# Reshaping a minibinder against a carboxymuconolactone decarboxylase family protein

The surface that concerns us was a largely helical patch on a carboxymuconolactone decarboxylase family protein from Chitiniphilus, where alanines, a leucine and aromatic rings lay among polar and charged side chains.

Here is the target: MRRTPTTSFHDAAHDTYQALLATSATLARGVLGPRLIELVNLRISQINGCAYCVDMHARDLLAQGCDWQWVNSVVTWHEVDFYTEAERAALGWAEAVTTLARHGRDDAYAALLPHFDERARAELTFVAAVMNTWNRMAITLESQVARAPELPRPAR

And here is the starting binder, 85 residues long: MKLSKEDKKLLLAAAKEKVRSGGKVKPTPPVRKVLAEVQAEFNPDDDSDMAVISLRDEETGRLYNIAVWLDDETGEQDFYARVYA

In silico complex, binder last:
């Protein structure tokens, strides 16, 4: 049973919403780049089951020029060889941050070291933590997914 | 801050295109001018390099959220936009 939304959280807690948005914007202009950030965001949103966020991040990746199969395979990234070693390391770390499972966390972090310096590893961890926050807000406050069957085309 | 109707329409169109393009679109000169005015009004003492503003699309009710900064490499305003329902 769905609650009927009466007030959006971006209106009701405007200053806090803006601070979180500014945090996401800061990360977007950081050292990781938009493809890696959205790849990680998509995977985390799949784990948490955020329909709003899965739709948004998948569309973002398509708009960036990633092909359908590449985007569609993120949920099963272990089973394919479509992702670079850096991308695979980032995905593994994003999963570790999201689940907080003790097994494999040290290995997931160690996999970052050849590809990401101290700043990039910190930014990646923030990306993962912040995406989990957005997922929680969207899921628990029931952000609606509008029907939009047409897929985005890459900008020229 | 009070943006003119014209400036709101311009920013809203730019935000929509930014979201639709996955972040690849750069602001046009008219959009960049409005972004600079938003940034100056939001941070009059220039203590922050980022300003945030929200614009509601009256047709759909969707809220477009815009973060503005000055790009250190080009010296021009750039922006991040995200839709939230």
């Amino acid at each position: 049973m769905r609650r009927t939304p009466t007030t959006s959280f971006h209106d009701a807690a405007h200053d806090t919403y803006q601070a979180l948005l500014a945090t996401s914007a800061t990360l977007a202009r950081g050292v990781l780049g938009p493809r890696l950030i959205e790849l990680v965001n998509l995977r985390i949103s799949q784990i948490n089951g955020c329909a709003y966020c899965v739709d948004m991040h998948a569309r973002d990746l398509l708009a960036q020029g990633c092909d359908w199969q590449w985007v569609n395979s993120v949920v099963t990234w272990h089973e394919v060889d479509f992702y670079t070693e850096a991308e695979r390391a980032a995905l593994g770390w994003a999963e570790a941050v999201t689940t907080l499972a003790r097994h494999g966390r040290d290995d997931a972090y160690a996999a970052l070291l050849p590809h990401f310096d101290e700043r990039a590893r910190a930014e990646l961890t923030f990306v993962a933590a912040v995406m989990n926050t957005w997922n929680r807000m969207a899921i628990t406050l029931e952000s609606q997914v509008a029907r939009a069957p047409e897929l985005p085309r890459p900008a020229r | 801050m009070k943006l003119s109707k014209e400036d709101k329409k311009l920013l809203l169109a730019a935000a929509k295109e930014k979201v639709r393009s996955g972040g690849k679109v750069k602001p046009t000169p008219p959009v960049r001018k409005v972004l600079a005015e938003v940034q100056a009004e939001f941070n009059p003492d220039d203590d922050s390099d980022m300003a945030v503003i929200s614009l509601r699309d009256e047709e759909t009710g969707r809220l477009y959220n815009i973060a503005v900064w000055l790009d250190d490499e080009t010296g021009e305003q750039d922006f991040y936009a995200r839709v939230y329902a």

Every structure and every effect on binding came from computational prediction, and nothing was measured. Each mutant was built on the current lead and compared with it.

## S21G+K24E+I66Q+R82K

The first mutant changed binder S21 in the first helix, K24 in a loop, I66 in strand 2 and R82 in strand 3. The starting design had no reliable placement on the target, so their contacts were unknown. The mutant ranked worse and was dropped. Its own placement was also uncertain, leaving no structural explanation.

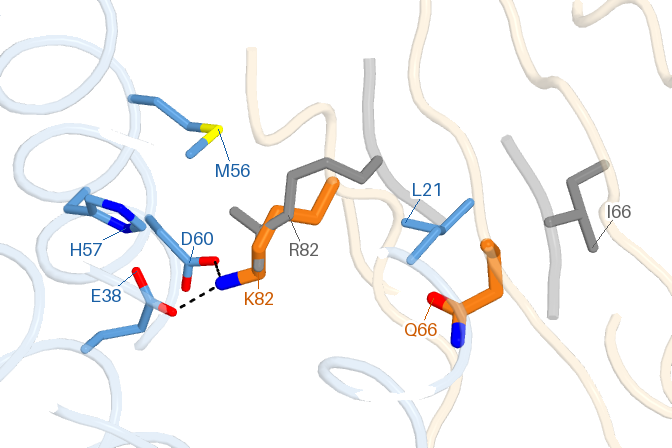
Binder swaps R82K and I66Q, with old side chains in gray and new ones in orange, beside target L21, E38, M56, H57 and D60 in blue. Here and below, any dashes link polar atoms that lie close in one sampled model; a bond that most other predictions lack is treated as absent in the text.

## V52D+I53V

Next came two neighbors in binder strand 1, neither with a known partner. The pair was computed to be unfavorable, and the starting design remained the current lead. No clear binding mode emerged, though aspartate, a poor strand former, may have unsettled the sheet.

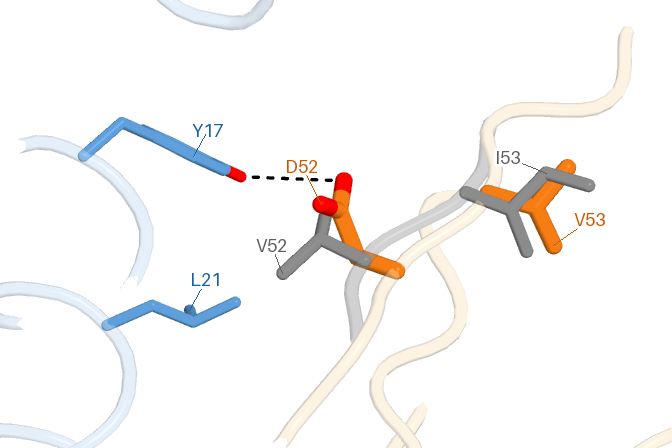
V52D+I53V with target Y17 and L21, the old binder superimposed on the new pose.

## D49F+N65R+I66K+W69T

Here an acidic binder loop residue became aromatic, while strand 2 gained two positive charges and lost a tryptophan. The original contacts were again unknown. This mutant scored below the current lead and was set aside, with no trustworthy interface to tell us why.

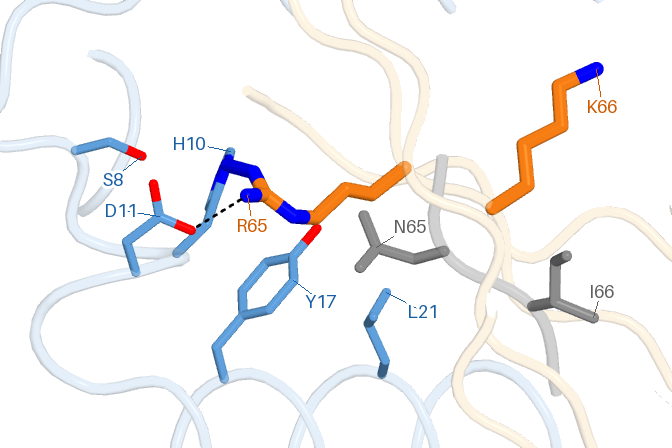
N65R and I66K with target S8, H10, D11, Y17 and L21.

## S54H

Binder S54, a small strand 1 residue with no assignable contact, became a bulkier histidine. The swap was predicted to destabilize the complex and was not kept. The docking stayed too uncertain to suggest a cause.

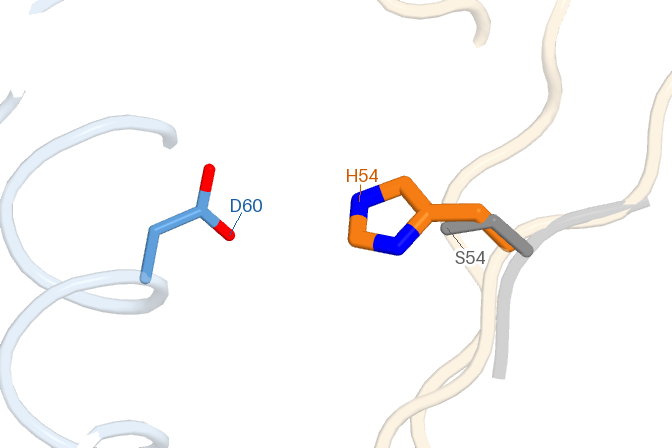
S54H with target D60, the old binder superimposed on the new pose.

## R20A+V52I

This mutant trimmed an arginine in the binder's first helix and lengthened a strand 1 valine by one carbon. Neither had a defined partner. The modelled interface improved, and this became the current lead.

Now we had contacts to read. Binder I52 rested against target Q18, L21 and A22, while binder A20 only grazed target A63 and R153. Isoleucine retains the branching that suits a strand and may have filled this partly nonpolar patch better, but removing the arginine could also have helped.

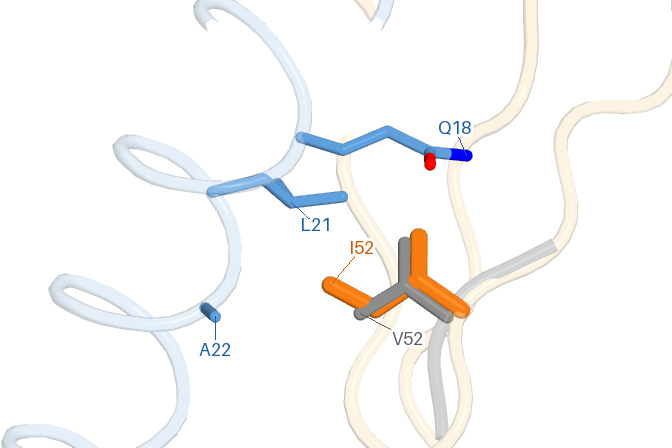
V52I with target Q18, L21 and A22.

## S21I+L63N+N65V+W69D

In binder strand 2, L63 lay against target H10, and W69 against target R29. Binder N65 hydrogen-bonded to target Y17 and also touched its neighbor L21, while helical binder S21 brushed target A63, Q64 and A155.

With all four replaced, the mutant ranked far worse and was discarded. It no longer docked convincingly, plausibly because shorter polar groups at binder positions 63 and 69 offered less packing surface, and valine's side chain could not hydrogen-bond.

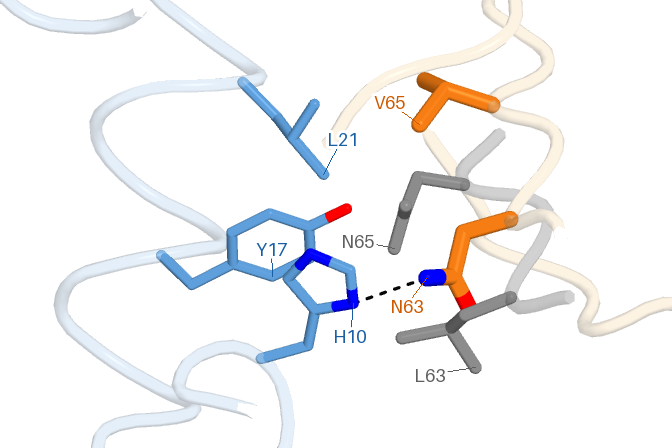
N65V and L63N with target H10, Y17 and L21.

## A85L

The binder's terminal alanine, here enlarged to leucine, had touched target Y52 and made a backbone hydrogen bond to it. The mutant scored about level with the current lead, so alanine stayed.

Binder L85 reached target Y52 and W134. Meanwhile binder Y84 took over the backbone hydrogen bond and lost its own contact with target W134. Contacts seem to have been redistributed with little net gain.

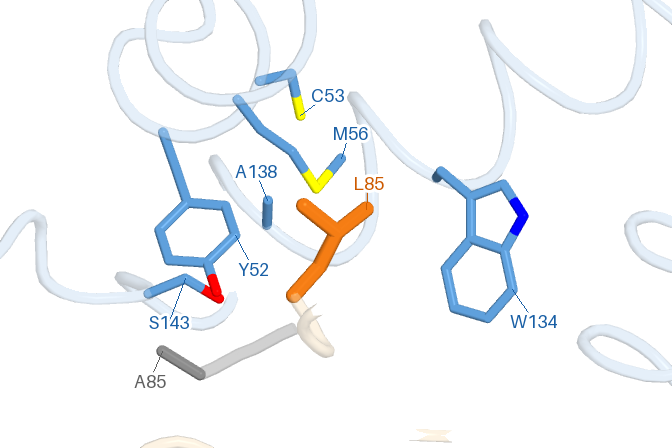
A85L with target Y52, C53, M56, W134, A138 and S143, the old binder superimposed on the new pose.

## S54L+Y80H

Binder S54, in strand 1, made only glancing contact with target H14, whereas binder Y80, in strand 3, spread across target L21, S24, A25 and A28. Swapping both was computed to be strongly unfavorable, and the current lead stood.

The placement became unreliable. Small residues on a helix leave room for a broad ring, and the smaller, more polar histidine probably covered that space poorly, although the new leucine may have contributed.

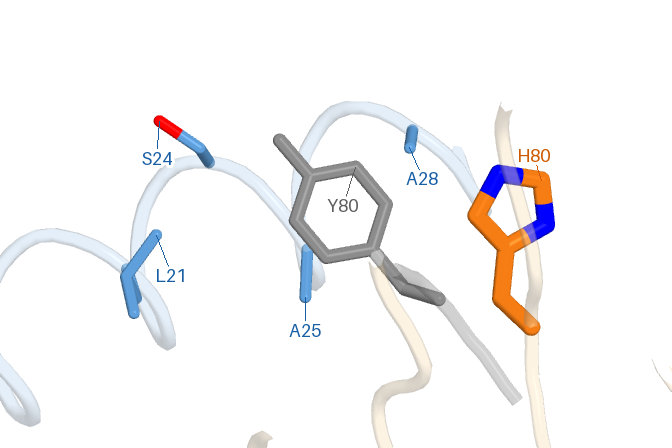
Y80H with target L21, S24, A25 and A28.

## G22N+R56N

Two binder residues became asparagine: loop G22, which skimmed target P34, D60, A63 and Q64, and strand 1 R56, which formed a salt bridge with target D11. The modelled interface deteriorated sharply, and neither swap was retained.

No dependable pose remained. A side chain in place of glycine may have crowded a close approach, and a neutral amide could not replace the charge pair.

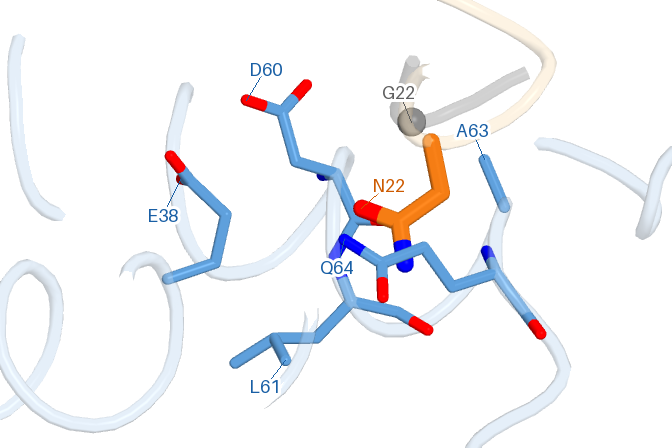
G22N with target E38, D60, L61, A63 and Q64, the mutant overlaid on the earlier pose.

## K24L+M50W

Both swaps fell in binder loops. K24 had leaned on target Q64 and hydrogen-bonded to its backbone, while binder M50 had nestled against target A22, A25 and R29. The mutant scored far below the current lead and was dropped.

Its position on the target was unresolved. A rigid indole might not have fitted where flexible methionine did, or the lysine's hydrogen bond might have mattered. This pair alone could not tell us which.

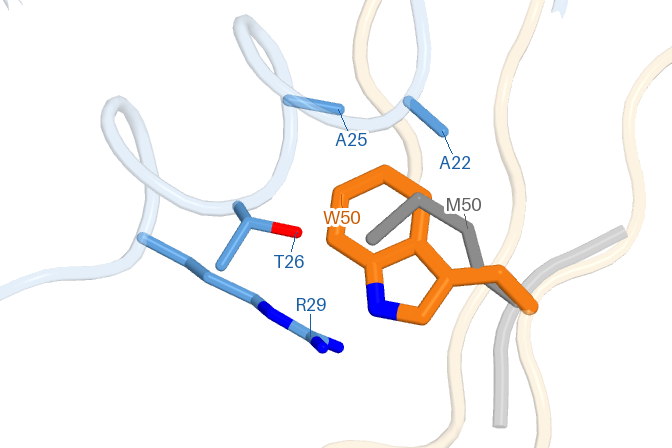
M50W with target A22, A25, T26 and R29, the mutant overlaid on the earlier pose.

## I52W+R62M+Y80I+Y84V

These swaps spanned the binder's sheet. I52 had contacted target Q18, L21 and A22, and binder R62 had no lasting partner. Binder Y80 had covered target L21, S24, A25 and A28, and binder Y84 had met target Y52, M56 and W134.

The combination was predicted to destabilize the complex greatly and was rejected. It lacked a credible docking, perhaps because adding bulk at one site while removing two rings spoiled the shape of the binding face.

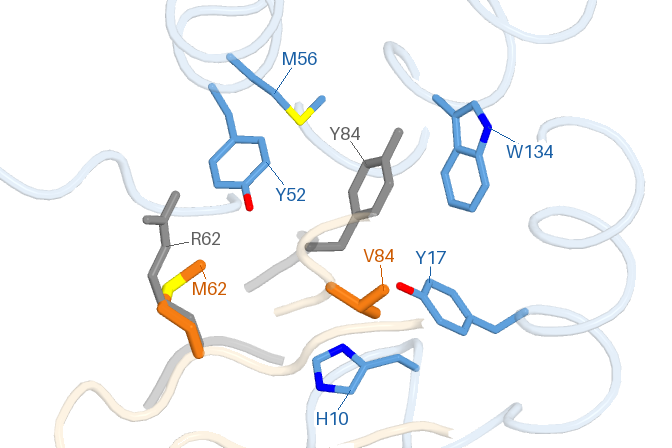
Y84V and R62M with target H10, Y17, Y52, M56 and W134, the mutant overlaid on the earlier pose.

## N65Y

Binder N65 in strand 2, which touched target Y17 and L21 and hydrogen-bonded to the former, became tyrosine. The mutant ranked about the same, and asparagine stayed.

The ring contacted target H10, H14, Y17 and L21, but the hydrogen bond vanished. Binder R82 picked up target L21, and binder Y84 exchanged target M56 and W134 for H10. Broader packing apparently just offset the losses.

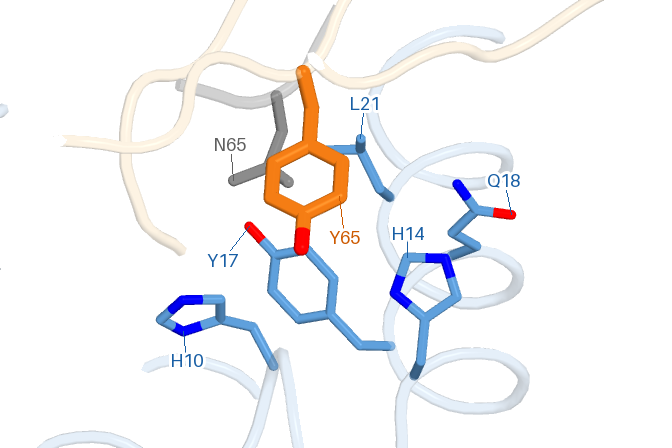
N65Y with target H10, H14, Y17, Q18 and L21.

## K24L

This loop swap now came alone, removing the binder lysine that lay against target Q64 and bonded to its backbone. It was computed to be strongly favorable and gave us a new current lead.

Binder L24 settled against target P34 and Q64. Nonpolar contact with the proline ring was likely worth more than a hydrogen bond from a flexible lysine. In hindsight, M50W was the probable liability in the earlier pair.

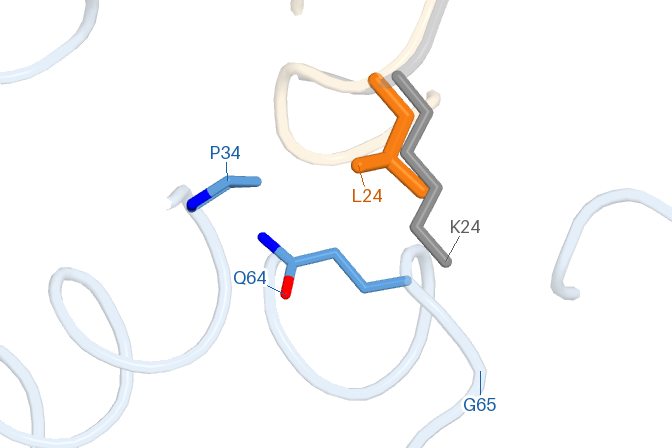
K24L with target P34, Q64 and G65.

## V19R+Q77Y+R82K+Y84E

Helical binder V19 scarcely reached target D60. In binder strand 3, Q77 had no consistent contact, and R82 formed salt bridges with target E38 and D60 while touching target M56. Binder Y84 sat against target Y17, M56 and W134, with a backbone hydrogen bond to Y17. The mutant scored above the current lead, and all four swaps were carried forward.

Binder R19 now paired with target D60, and binder K82 lay along target L21 and W134. Binder E84 touched and hydrogen-bonded to target Y17, while binder Y77 found no steady partner. Elsewhere, binder R56 regained its salt bridge with target D11, and binder I52 lost target A22. The new arginine may have compensated for the one removed, but no swap could be credited individually.

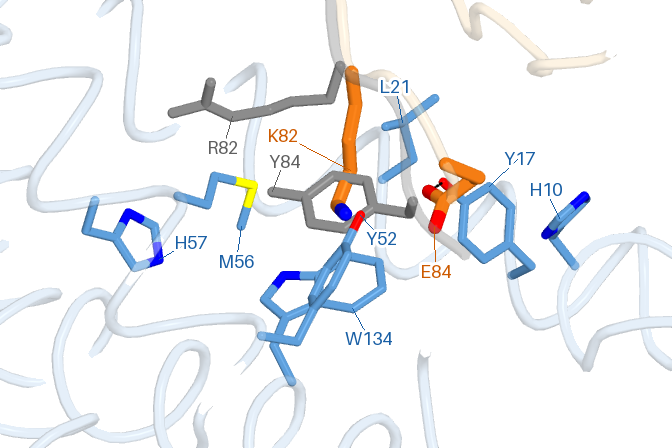
Y84E and R82K with target H10, Y17, L21, Y52, M56, H57 and W134.

## S54N+R62K

These conservative swaps involved binder S54 in strand 1, lightly touching target H14 and Q18, and binder R62 in strand 2, just reaching target Y52. The result was computed to be roughly neutral, so the current lead was kept.

Binder N54 retained the faint contacts, binder K62 held none steadily, and binder M50 slipped off target T26 and R29. Both swaps were probably too mild and peripheral to matter much.

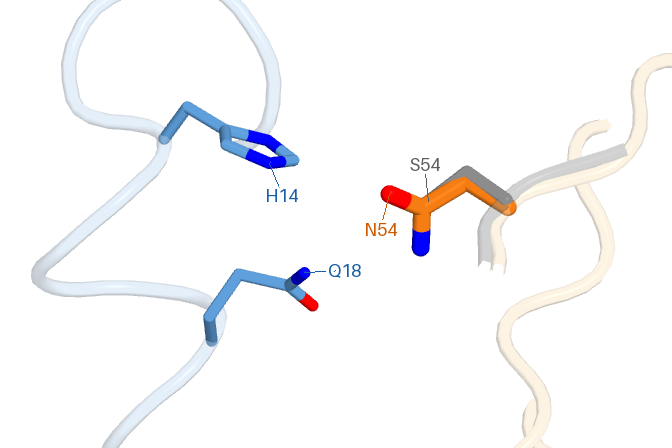
S54N with target H14 and Q18.

## A81V

Binder A81, in strand 3 and without a persistent target contact, became valine. The swap was predicted to stabilize the complex and was adopted. Valine had no steady partner either, so contacts did not explain the gain. Its preference for strands may have firmed up the sheet.

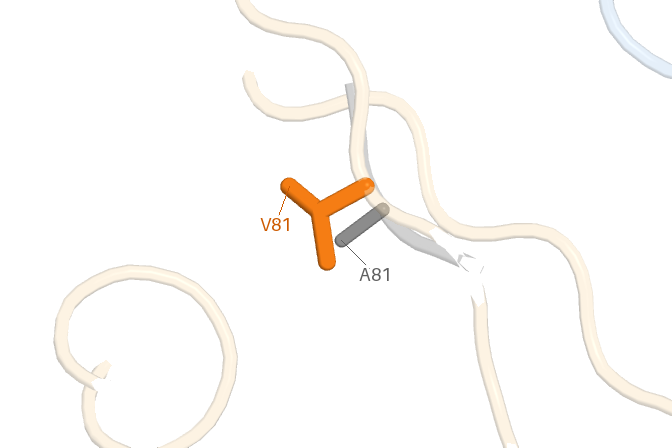
A81V, with no target residue near enough to be drawn.

## What this target wanted from a binder

The best design carried V19R+R20A+K24L+V52I+Q77Y+A81V+R82K+Y84E. It ranked far better than the start and had a confidently predicted interface.

Its sequence was: MKLSKEDKKLLLAAAKEKRASGGLVKPTPPVRKVLAEVQAEFNPDDDSDMAIISLRDEETGRLYNIAVWLDDETGEYDFYVKVEA

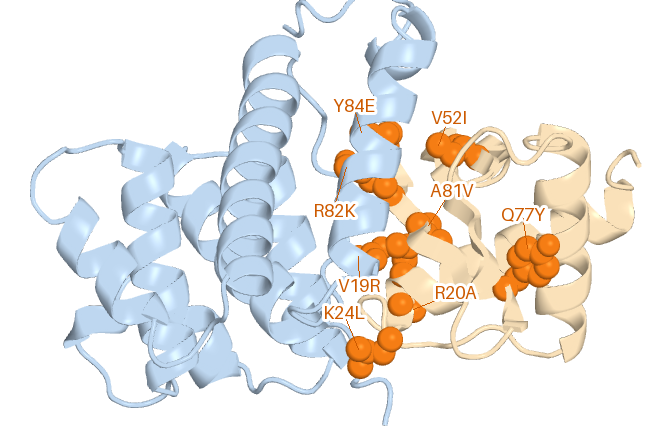
The whole final complex, with the target in pale blue, the binder in pale orange and side chains that differ from the start as orange spheres.

The predictions favored a sheet presenting nonpolar surface to the helix around target L21: branched I52, aromatic Y80 and the long chain of K82, with flexible M50 on an adjoining binder loop. Binder L63 and W69 extended that cover to target H10 and R29. The clearest single lesson was leucine at binder position 24, against target P34 and Q64.

Around this packing, the favored design matched polar partners. Binder N65 and E84 hydrogen-bonded to target Y17, though tyrosine served about equally at position 65. Binder R19 and D49 formed salt bridges with target D60 and R29, respectively, and binder G22 and V83 made backbone hydrogen bonds to target Q64 and Y52. Away from the contacts, valine was preferred to alanine at binder position 81.

The warnings came from combined swaps and were therefore less certain. On the binder, the predictions argued against tryptophan at 50 or 52, smaller residues at 80, short polar groups at 63 and 69, and giving up G22 together with the charge of R56.